# Side chains of a nanobody against a cold-shock domain protein

A tryptophan, with its broad indole ring and lone hydrogen-bond donor, stood out among the strand residues of the target, a cold-shock domain (CSD) protein from a marine sediment metagenome. The binder was a nanobody, numbered sequentially along its chain, as was the target. All structures and binding effects were computed with a model, and none was measured.

Target sequence: MTELDNDRTGQILWFDPRKGIGFIGRDNGEKDLFVHWSNIDMDGFKTLKPGQIVSFDLGENHRGVQAVQVKIIKDVEDSEDEESKE

Starting nanobody: EVQLVESGGGLVQPGGSLRLSCTTSTSLSSFDYMGWYRQAPGKQRELVASILRETDIYYADSMKGRFTISRDNARNTVFLEMNNLTTEDTAVYYCNAVRVYSDDDYDTYWGQGTQVTVSS

This is the structural model for those sequences.
């Protein structure tokens, strides 16, 4: 399967679930991208973990560009065999 | 006013060890996040290890078991202890700190970097 190569993916560098903020590292050489929990597109408690691969759109806040509509596309420990538990 | 100064880099043989230090000009407890990053020539900067709020430690998968991040609040210093080094660890290593004032008001600080070269 071929995924689209674009500048809308990155890796979570860190995320503080208590303050609800963190940063996304981008492989295209752009500056790290700020993410606020309210812009994470997931059900339940909105949080991220270092090492996750995410997709996002670009938005703006008071400081400039930020990530919006952030979705996890590859989780950490994705190599584990846990499918049998479903 | 905030300064981060890295030290401890140098030339080391494969299998060797180095300990990097990052000394800050202010109390470490004033930072919400501190981390070590590296950048090899022609590569993107990558996260190596970090400490969130003094206690939540993270290591990138390729560093697990080889690298240890720690902090000494009394000396305002964060360490990266690197063991079993390979040529793939050759890079400039950077110390990073973030201070958060509110949800969207933060400052990001970087040191100048210290070169680590692993060569036989």
């Amino acid at each position: 399967m071929t995924e689209l190569d674009n500048d809308r993916t990155g890796q979570i560098l860190w995320f503080d679930p208590r303050k609800g903020i963190g940063f996304i590292g981008r492989d295209n050489g752009e500056k790290d991208l700020f993410v606020h929990w309210s812009n994470i597109d997931m059900d339940g408690f909105k949080t991220l973990k270092p090492g996750q691969i995410v997709s996002f759109d670009l938005g703006e806040n008071h400081r400039g560009v930020q990530a919006v509509q952030v979705k996890i596309i590859k989780d950490v420990e994705d190599s584990e065999d846990e499918e049998s538990k479903e | 006013e905030v300064q981060l100064v890295e030290s401890g880099g140098g030339l080391v043989q494969p299998g060797g060890s180095l300990r990097l230090s990052c000394t800050t000009s202010t109390s470490l407890s004033s930072f919400d996040y501190m981390g070590w990053y590296r950048q090899a020539p022609g590569k993107q900067r990558e996260l190596v290890a970090s400490i969130l709020r003094e206690t939540d430690i993270y290591y990138a998968d390729s560093m697990k078991g080889r690298f240890t991040i720690s902090r000494d609040n009394a000396r305002n210093t964060v360490f990266l202890e690197m063991n079993n080094l390979t040529t793939e660890d050759t890079a400039v290593y950077y110390c990073n700190a973030v201070r958060v004032y509110s949800d969207d008001d933060y400052d990001t600080y970087w040191g100048q970097g210290t070169q680590v070269t692993v060569s036989s």

The starting nanobody, which had no reliably predicted pose, served as the first working design.

## 1. Positions 53 and 104

Tyrosine in place of Arg53 (CDR2) and valine in place of Asp104 (CDR3) were predicted to destabilize the complex. Both removed a charge, but with no reliable pose before or after, contacts offered no explanation.

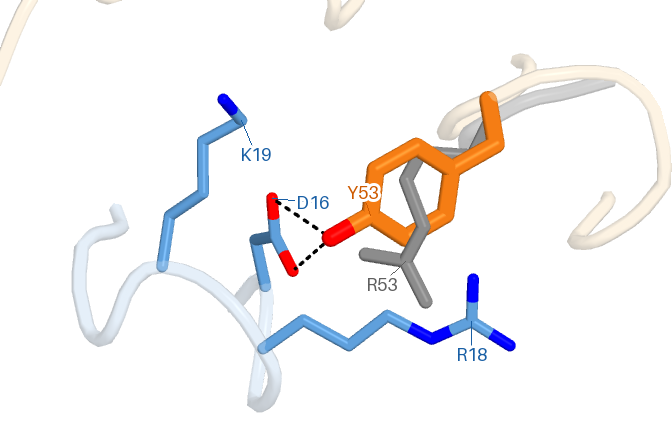
Tyrosine in place of Arg53 near target Asp16, Arg18 and Lys19, with the old side chain gray, the new one orange and the target's residues blue. Dashes in these pictures mark polar contacts in a single prediction; the text follows the consensus of the predictions, so the two can differ.

## 2. Positions 33, 53 and 105

With threonine in place of Tyr33 (CDR1), asparagine in place of Arg53 and serine in place of Asp105 (CDR3), predicted binding was weaker. These smaller polar side chains left the pose unresolved, and the starting sequence stayed.

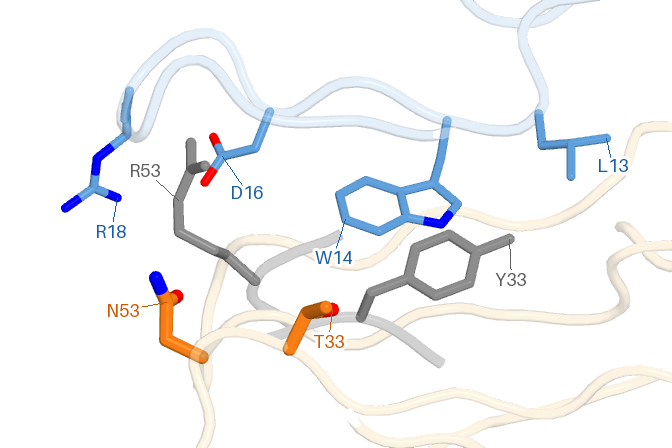
Thr33 and Asn53 with target Leu13, Trp14, Asp16 and Arg18.

## 3. Positions 98 and 108

Alanine in place of Val98 and serine in place of Thr108, both in CDR3, were strongly favored by the calculation. A credible pose emerged. Ala98 lay against target Trp14 and Phe23, while Ser108 touched Phe23 and hydrogen-bonded to target Asp32. Smaller side chains plausibly let the loop settle onto the aromatic rings, though their separate contributions were unknown. This became the working design.

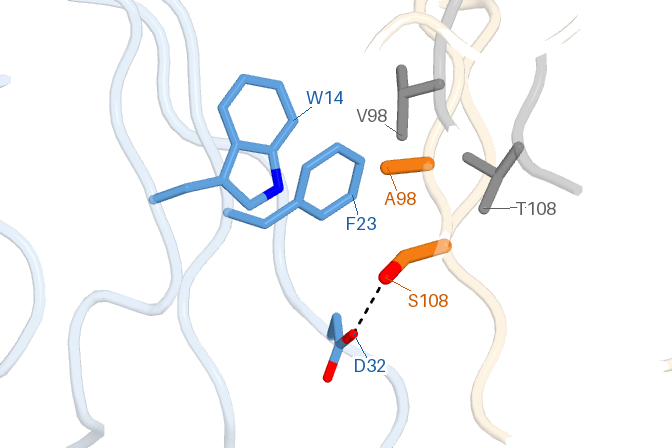
Ala98 and Ser108 with target Trp14, Phe23 and Asp32.

## 4. Position 33

Lysine in place of Tyr33 was predicted to destabilize the complex greatly. The tyrosine had rested on target Trp14, and with lysine the pose became uncertain. Burying a charge beside that ring may have been too costly.

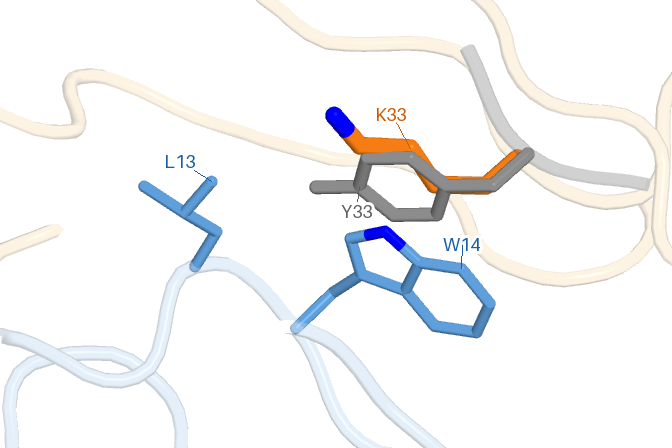
Lysine in place of Tyr33, with target Leu13 and Trp14.

## 5. Positions 96 and 104

Arginine in place of Asn96 and lysine in place of Asp104, both in CDR3, made predicted binding much weaker. Asn96 had grazed target Trp14 and Asp32, and Asp104 had lain against target His62. No dependable pose survived, and either long, positive side chain could have been responsible.

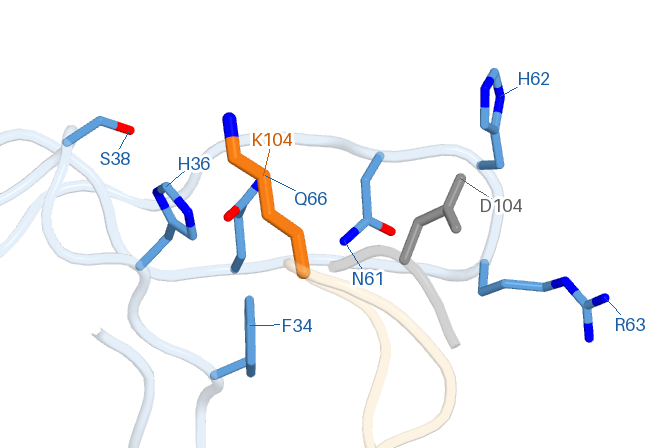
Lys104, laid onto the earlier pose, with target residues including Asn61, His62 and Arg63.

## 6. Position 108

The calculation strongly disfavored histidine in place of Ser108. The ring still touched target Phe23 and Asp32, but its hydrogen bond went to Trp14 instead of Asp32. Although framework Gln44 gained a bond to target Asp27, Ala98 left target Phe23, Val100 left target Phe34, and Tyr106 lost its bond to target Asn61. The added bulk probably pushed CDR3 out of position.

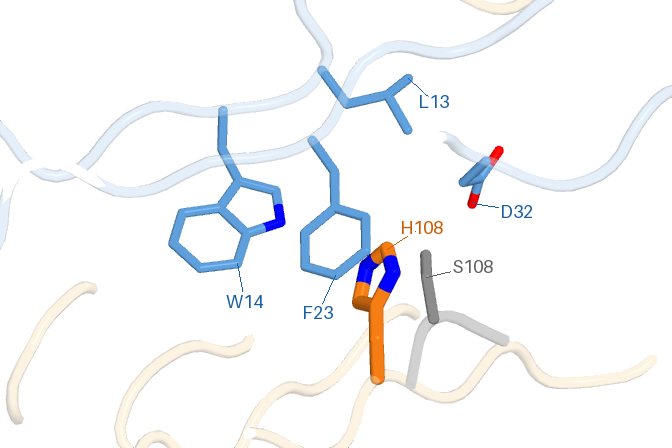
Histidine in place of Ser108, with target Leu13, Trp14, Phe23 and Asp32.

## 7. Positions 33 and 103

Histidine in place of Tyr33 and glutamate in place of Asp103 (CDR3) gave weaker predicted binding. His33 kept the contact with target Trp14. Where aspartate had only brushed the target, Glu103 pressed against Phe34 and His36 and made a backbone hydrogen bond to Asn61. The contacts did not explain the decline.

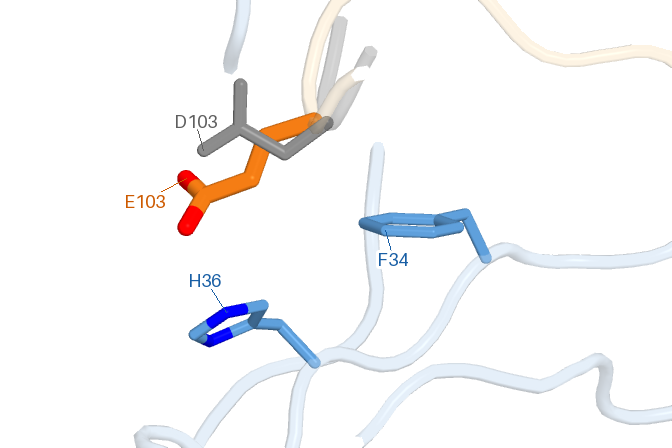
Glutamate in place of Asp103, with target Phe34 and His36.

## 8. Position 32

Tyrosine in place of the binder's Asp32 (CDR1) was predicted to stabilize the complex. The aspartate had scarcely reached target Lys19, whereas tyrosine lay against target Trp14, Asp16 and Ile21 and hydrogen-bonded to Asp16. A ring with a hydroxyl appeared to suit this partly nonpolar, partly acidic patch, outweighing the loss of Val100's contact with target Phe34 and Tyr106's bond to target Asn61. Tyr32 joined the working design.

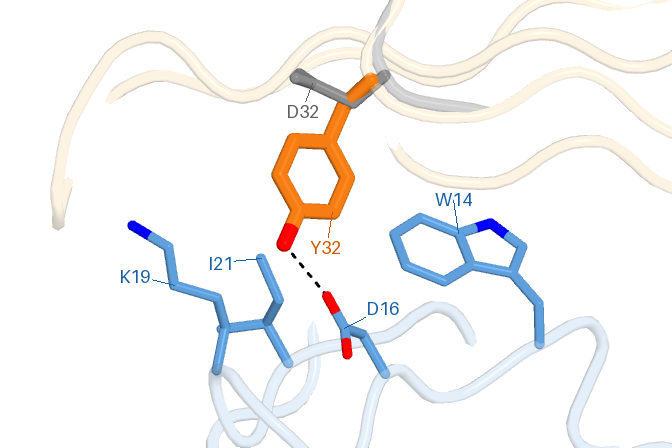
Tyrosine in place of binder Asp32, with target Trp14, Asp16, Lys19 and Ile21.

## 9. Positions 33, 103 and 104

Predicted binding was stronger with methionine in place of Tyr33, glutamate in place of Asp103 and tryptophan in place of Asp104. Met33 preserved the contact with target Trp14, and Glu103 went from skimming target Phe34 to resting on it and Gln66. Asp104 had leaned only on target Arg63, while the broad indole covered Asn61, Arg63, Gly64, Val65 and Gln66.

Elsewhere, binder Arg53, Tyr58 and Val100 gained contacts with target Lys19, Pro50 and Phe23, respectively. This design alone could not apportion the credit, and all three substitutions were carried forward.

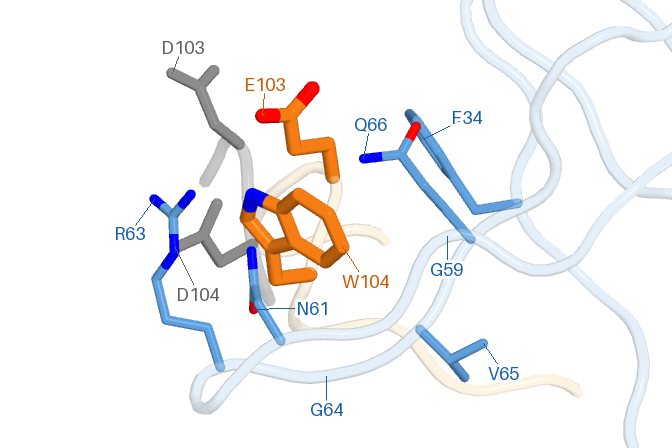
Glu103 and Trp104 with target residues including Phe34, Asn61, Arg63 and Gln66.

## 10. Positions 98, 103 and 104

Valine in place of Ala98, with aspartate in place of both Glu103 and Trp104, was heavily disfavored by the calculation. Val98 still met target Trp14 and Phe23, but the aspartates made only glancing contacts. The pose shifted: Tyr32 reached target Lys19 and Tyr106 reached target Arg63, while Arg53 left Lys19 and Val100 left target Phe23 and Phe34. Lost packing was a likely cause, though no single reversion could be blamed.

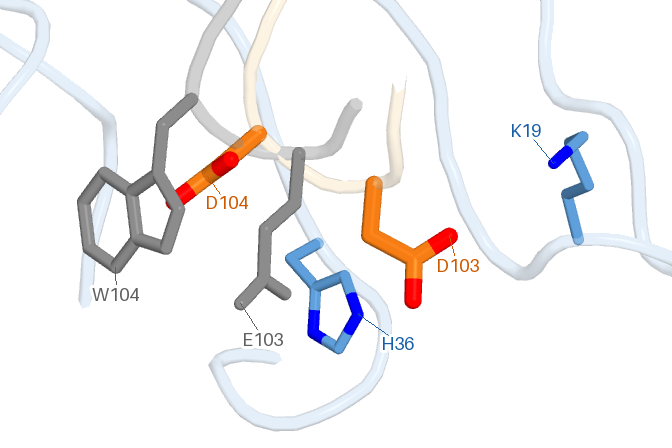
Asp103 and Asp104, with the old binder laid onto the new pose and target Lys19 and His36 drawn.

## 11. Position 57

Histidine in place of Ile57 (CDR2) left predicted binding essentially unchanged. Neither side chain made lasting contact with the target, which probably explained the indifference. Ile57 was retained.

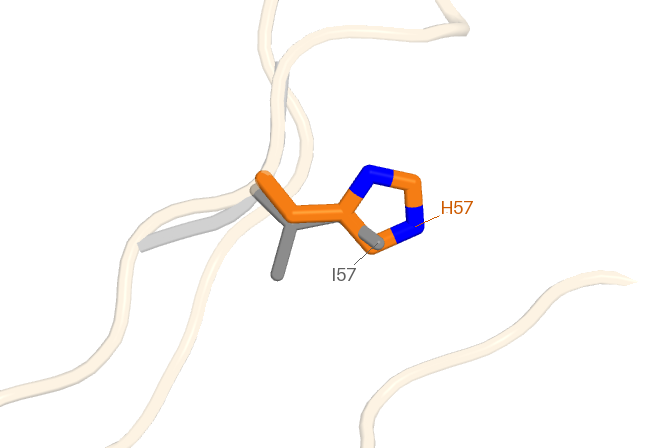
Histidine in place of Ile57, with no target residue near enough to draw.

## 12. Position 104

With histidine in place of Trp104, predicted binding was far weaker. Histidine hydrogen-bonded to target Asn61 and touched Arg63, but no longer covered Gly64, Val65 or Gln66. Binder Val100, Glu103 and Tyr106 also lost contacts with target Phe23, Phe34 and Leu33, respectively. This lone substitution suggested that the large indole both covered the target's loop and steadied the rest of CDR3.

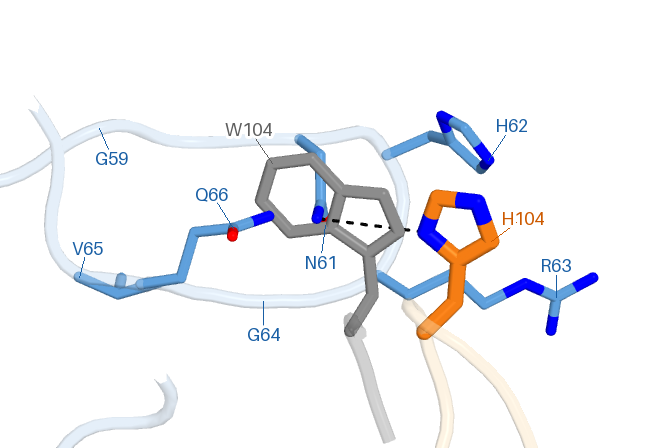
Histidine in place of Trp104, with target Gly59 and Asn61 through Gln66.

## 13. Position 56

Histidine in place of Asp56 (CDR2) made no appreciable difference to the calculation. It removed a negative charge near target Asp16 but only grazed target Arg18. Glu103 gained a hydrogen bond to target Gln66, while Arg53 and Val100 slipped off target Arg18 and Ile21. These changes may have cancelled, and Asp56 stayed.

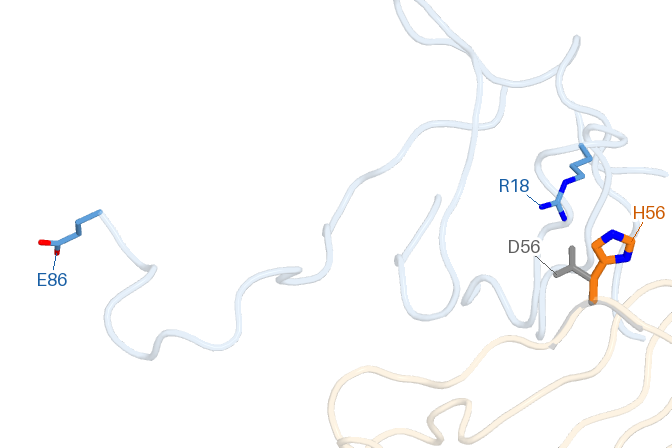
Histidine in place of Asp56, with target Arg18 and Glu86.

## 14. Positions 33, 56 and 104

Histidine in place of Met33, glutamate in place of Asp56 and aspartate in place of Trp104 were together predicted to destabilize the complex. His33 remained on target Trp14 and Glu56 skimmed target Arg18, while Asp104 only brushed target His62 and Arg63. Binder Arg53 and Tyr58 lost packing contacts too. A new salt bridge from Asp105 to target Arg63 and a hydrogen bond from Glu103 to target His36 did not compensate. Given design 12, the missing indole was the likeliest cause.

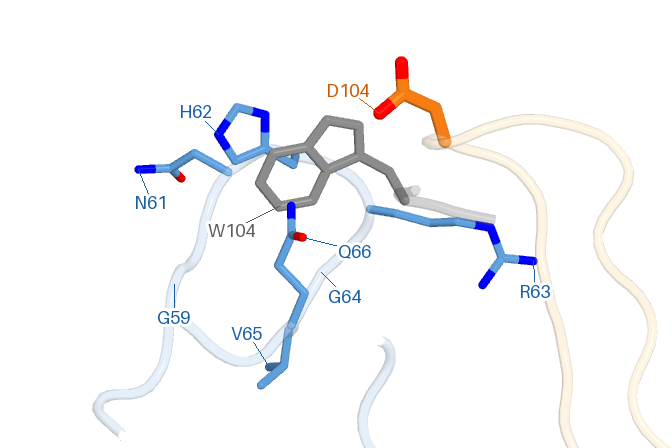
Aspartate in place of Trp104, with target Gly59 and Asn61 through Gln66.

## 15. Position 56

Arginine in place of Asp56 left predicted binding about the same. It exchanged a like-charge neighbor, target Asp16, for another, target Arg18, and the surrounding contacts changed as in design 13. Charge here seemed to matter little, and the working design stood.

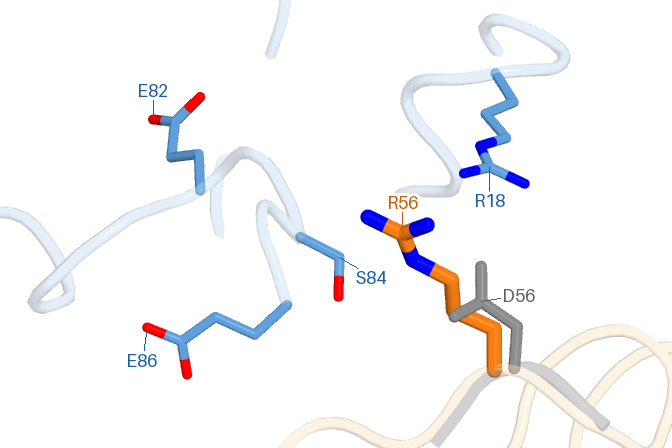
Arginine in place of Asp56, with target Arg18, Glu82, Ser84 and Glu86.

## 16. Positions 59 and 106

The calculation disfavored phenylalanine in place of Tyr59 (CDR2) combined with arginine in place of Tyr106 (CDR3). Position 59 had no stable target contact either way. Tyr106 had lain against target Phe23, Leu33 and Phe34 and hydrogen-bonded to the backbone of Phe34 and Val65. Arginine kept only the packing on the phenylalanines, and neighboring Val100 and Glu103 lost their hold on those rings. Position 106 was therefore the more probable cause.

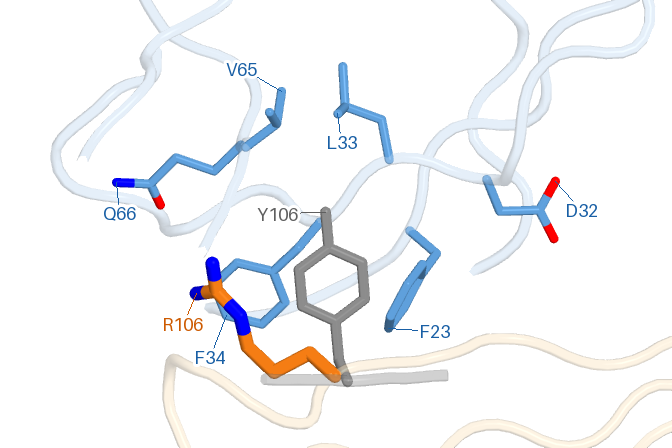
Arginine in place of Tyr106, with target Phe23, Asp32, Leu33, Phe34, Val65 and Gln66.

## What the predictions favored

Design 9 was the best overall, with a confidently modelled interface and far stronger predicted binding than the start. Its new residues were Tyr32, Met33, Ala98, Glu103, Trp104 and Ser108.

Final nanobody: EVQLVESGGGLVQPGGSLRLSCTTSTSLSSFYMMGWYRQAPGKQRELVASILRETDIYYADSMKGRFTISRDNARNTVFLEMNNLTTEDTAVYYCNAARVYSEWDYDSYWGQGTQVTVSS

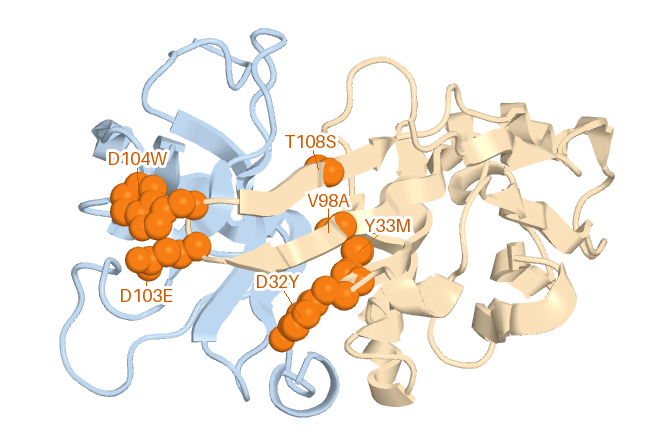
The final complex, with the target pale blue, the binder pale orange and side chains that differ from the start as orange spheres.

The predictions favored close packing over the target's aromatic face of Trp14, Phe23 and Phe34. On the binder, that meant small side chains at 98 and 108, the latter able to hydrogen-bond to target Asp32, and an uncharged residue such as methionine at 33. Large aromatics were favored around them: Tyr32 to pack on target Trp14 and bond to Asp16, Trp104 to cover the stretch from target Asn61 to Gln66, and probably Tyr106 to reach the target's backbone. Unvaried Val100 and framework Tyr37 and Trp110 added further packing.

Binder positions 56 and 57 tolerated the single substitutions tried. The calculations argued against lysine at 33, bulk at 108, and trading the indole at 104 for a smaller polar side chain, even when new hydrogen bonds or a salt bridge came with it.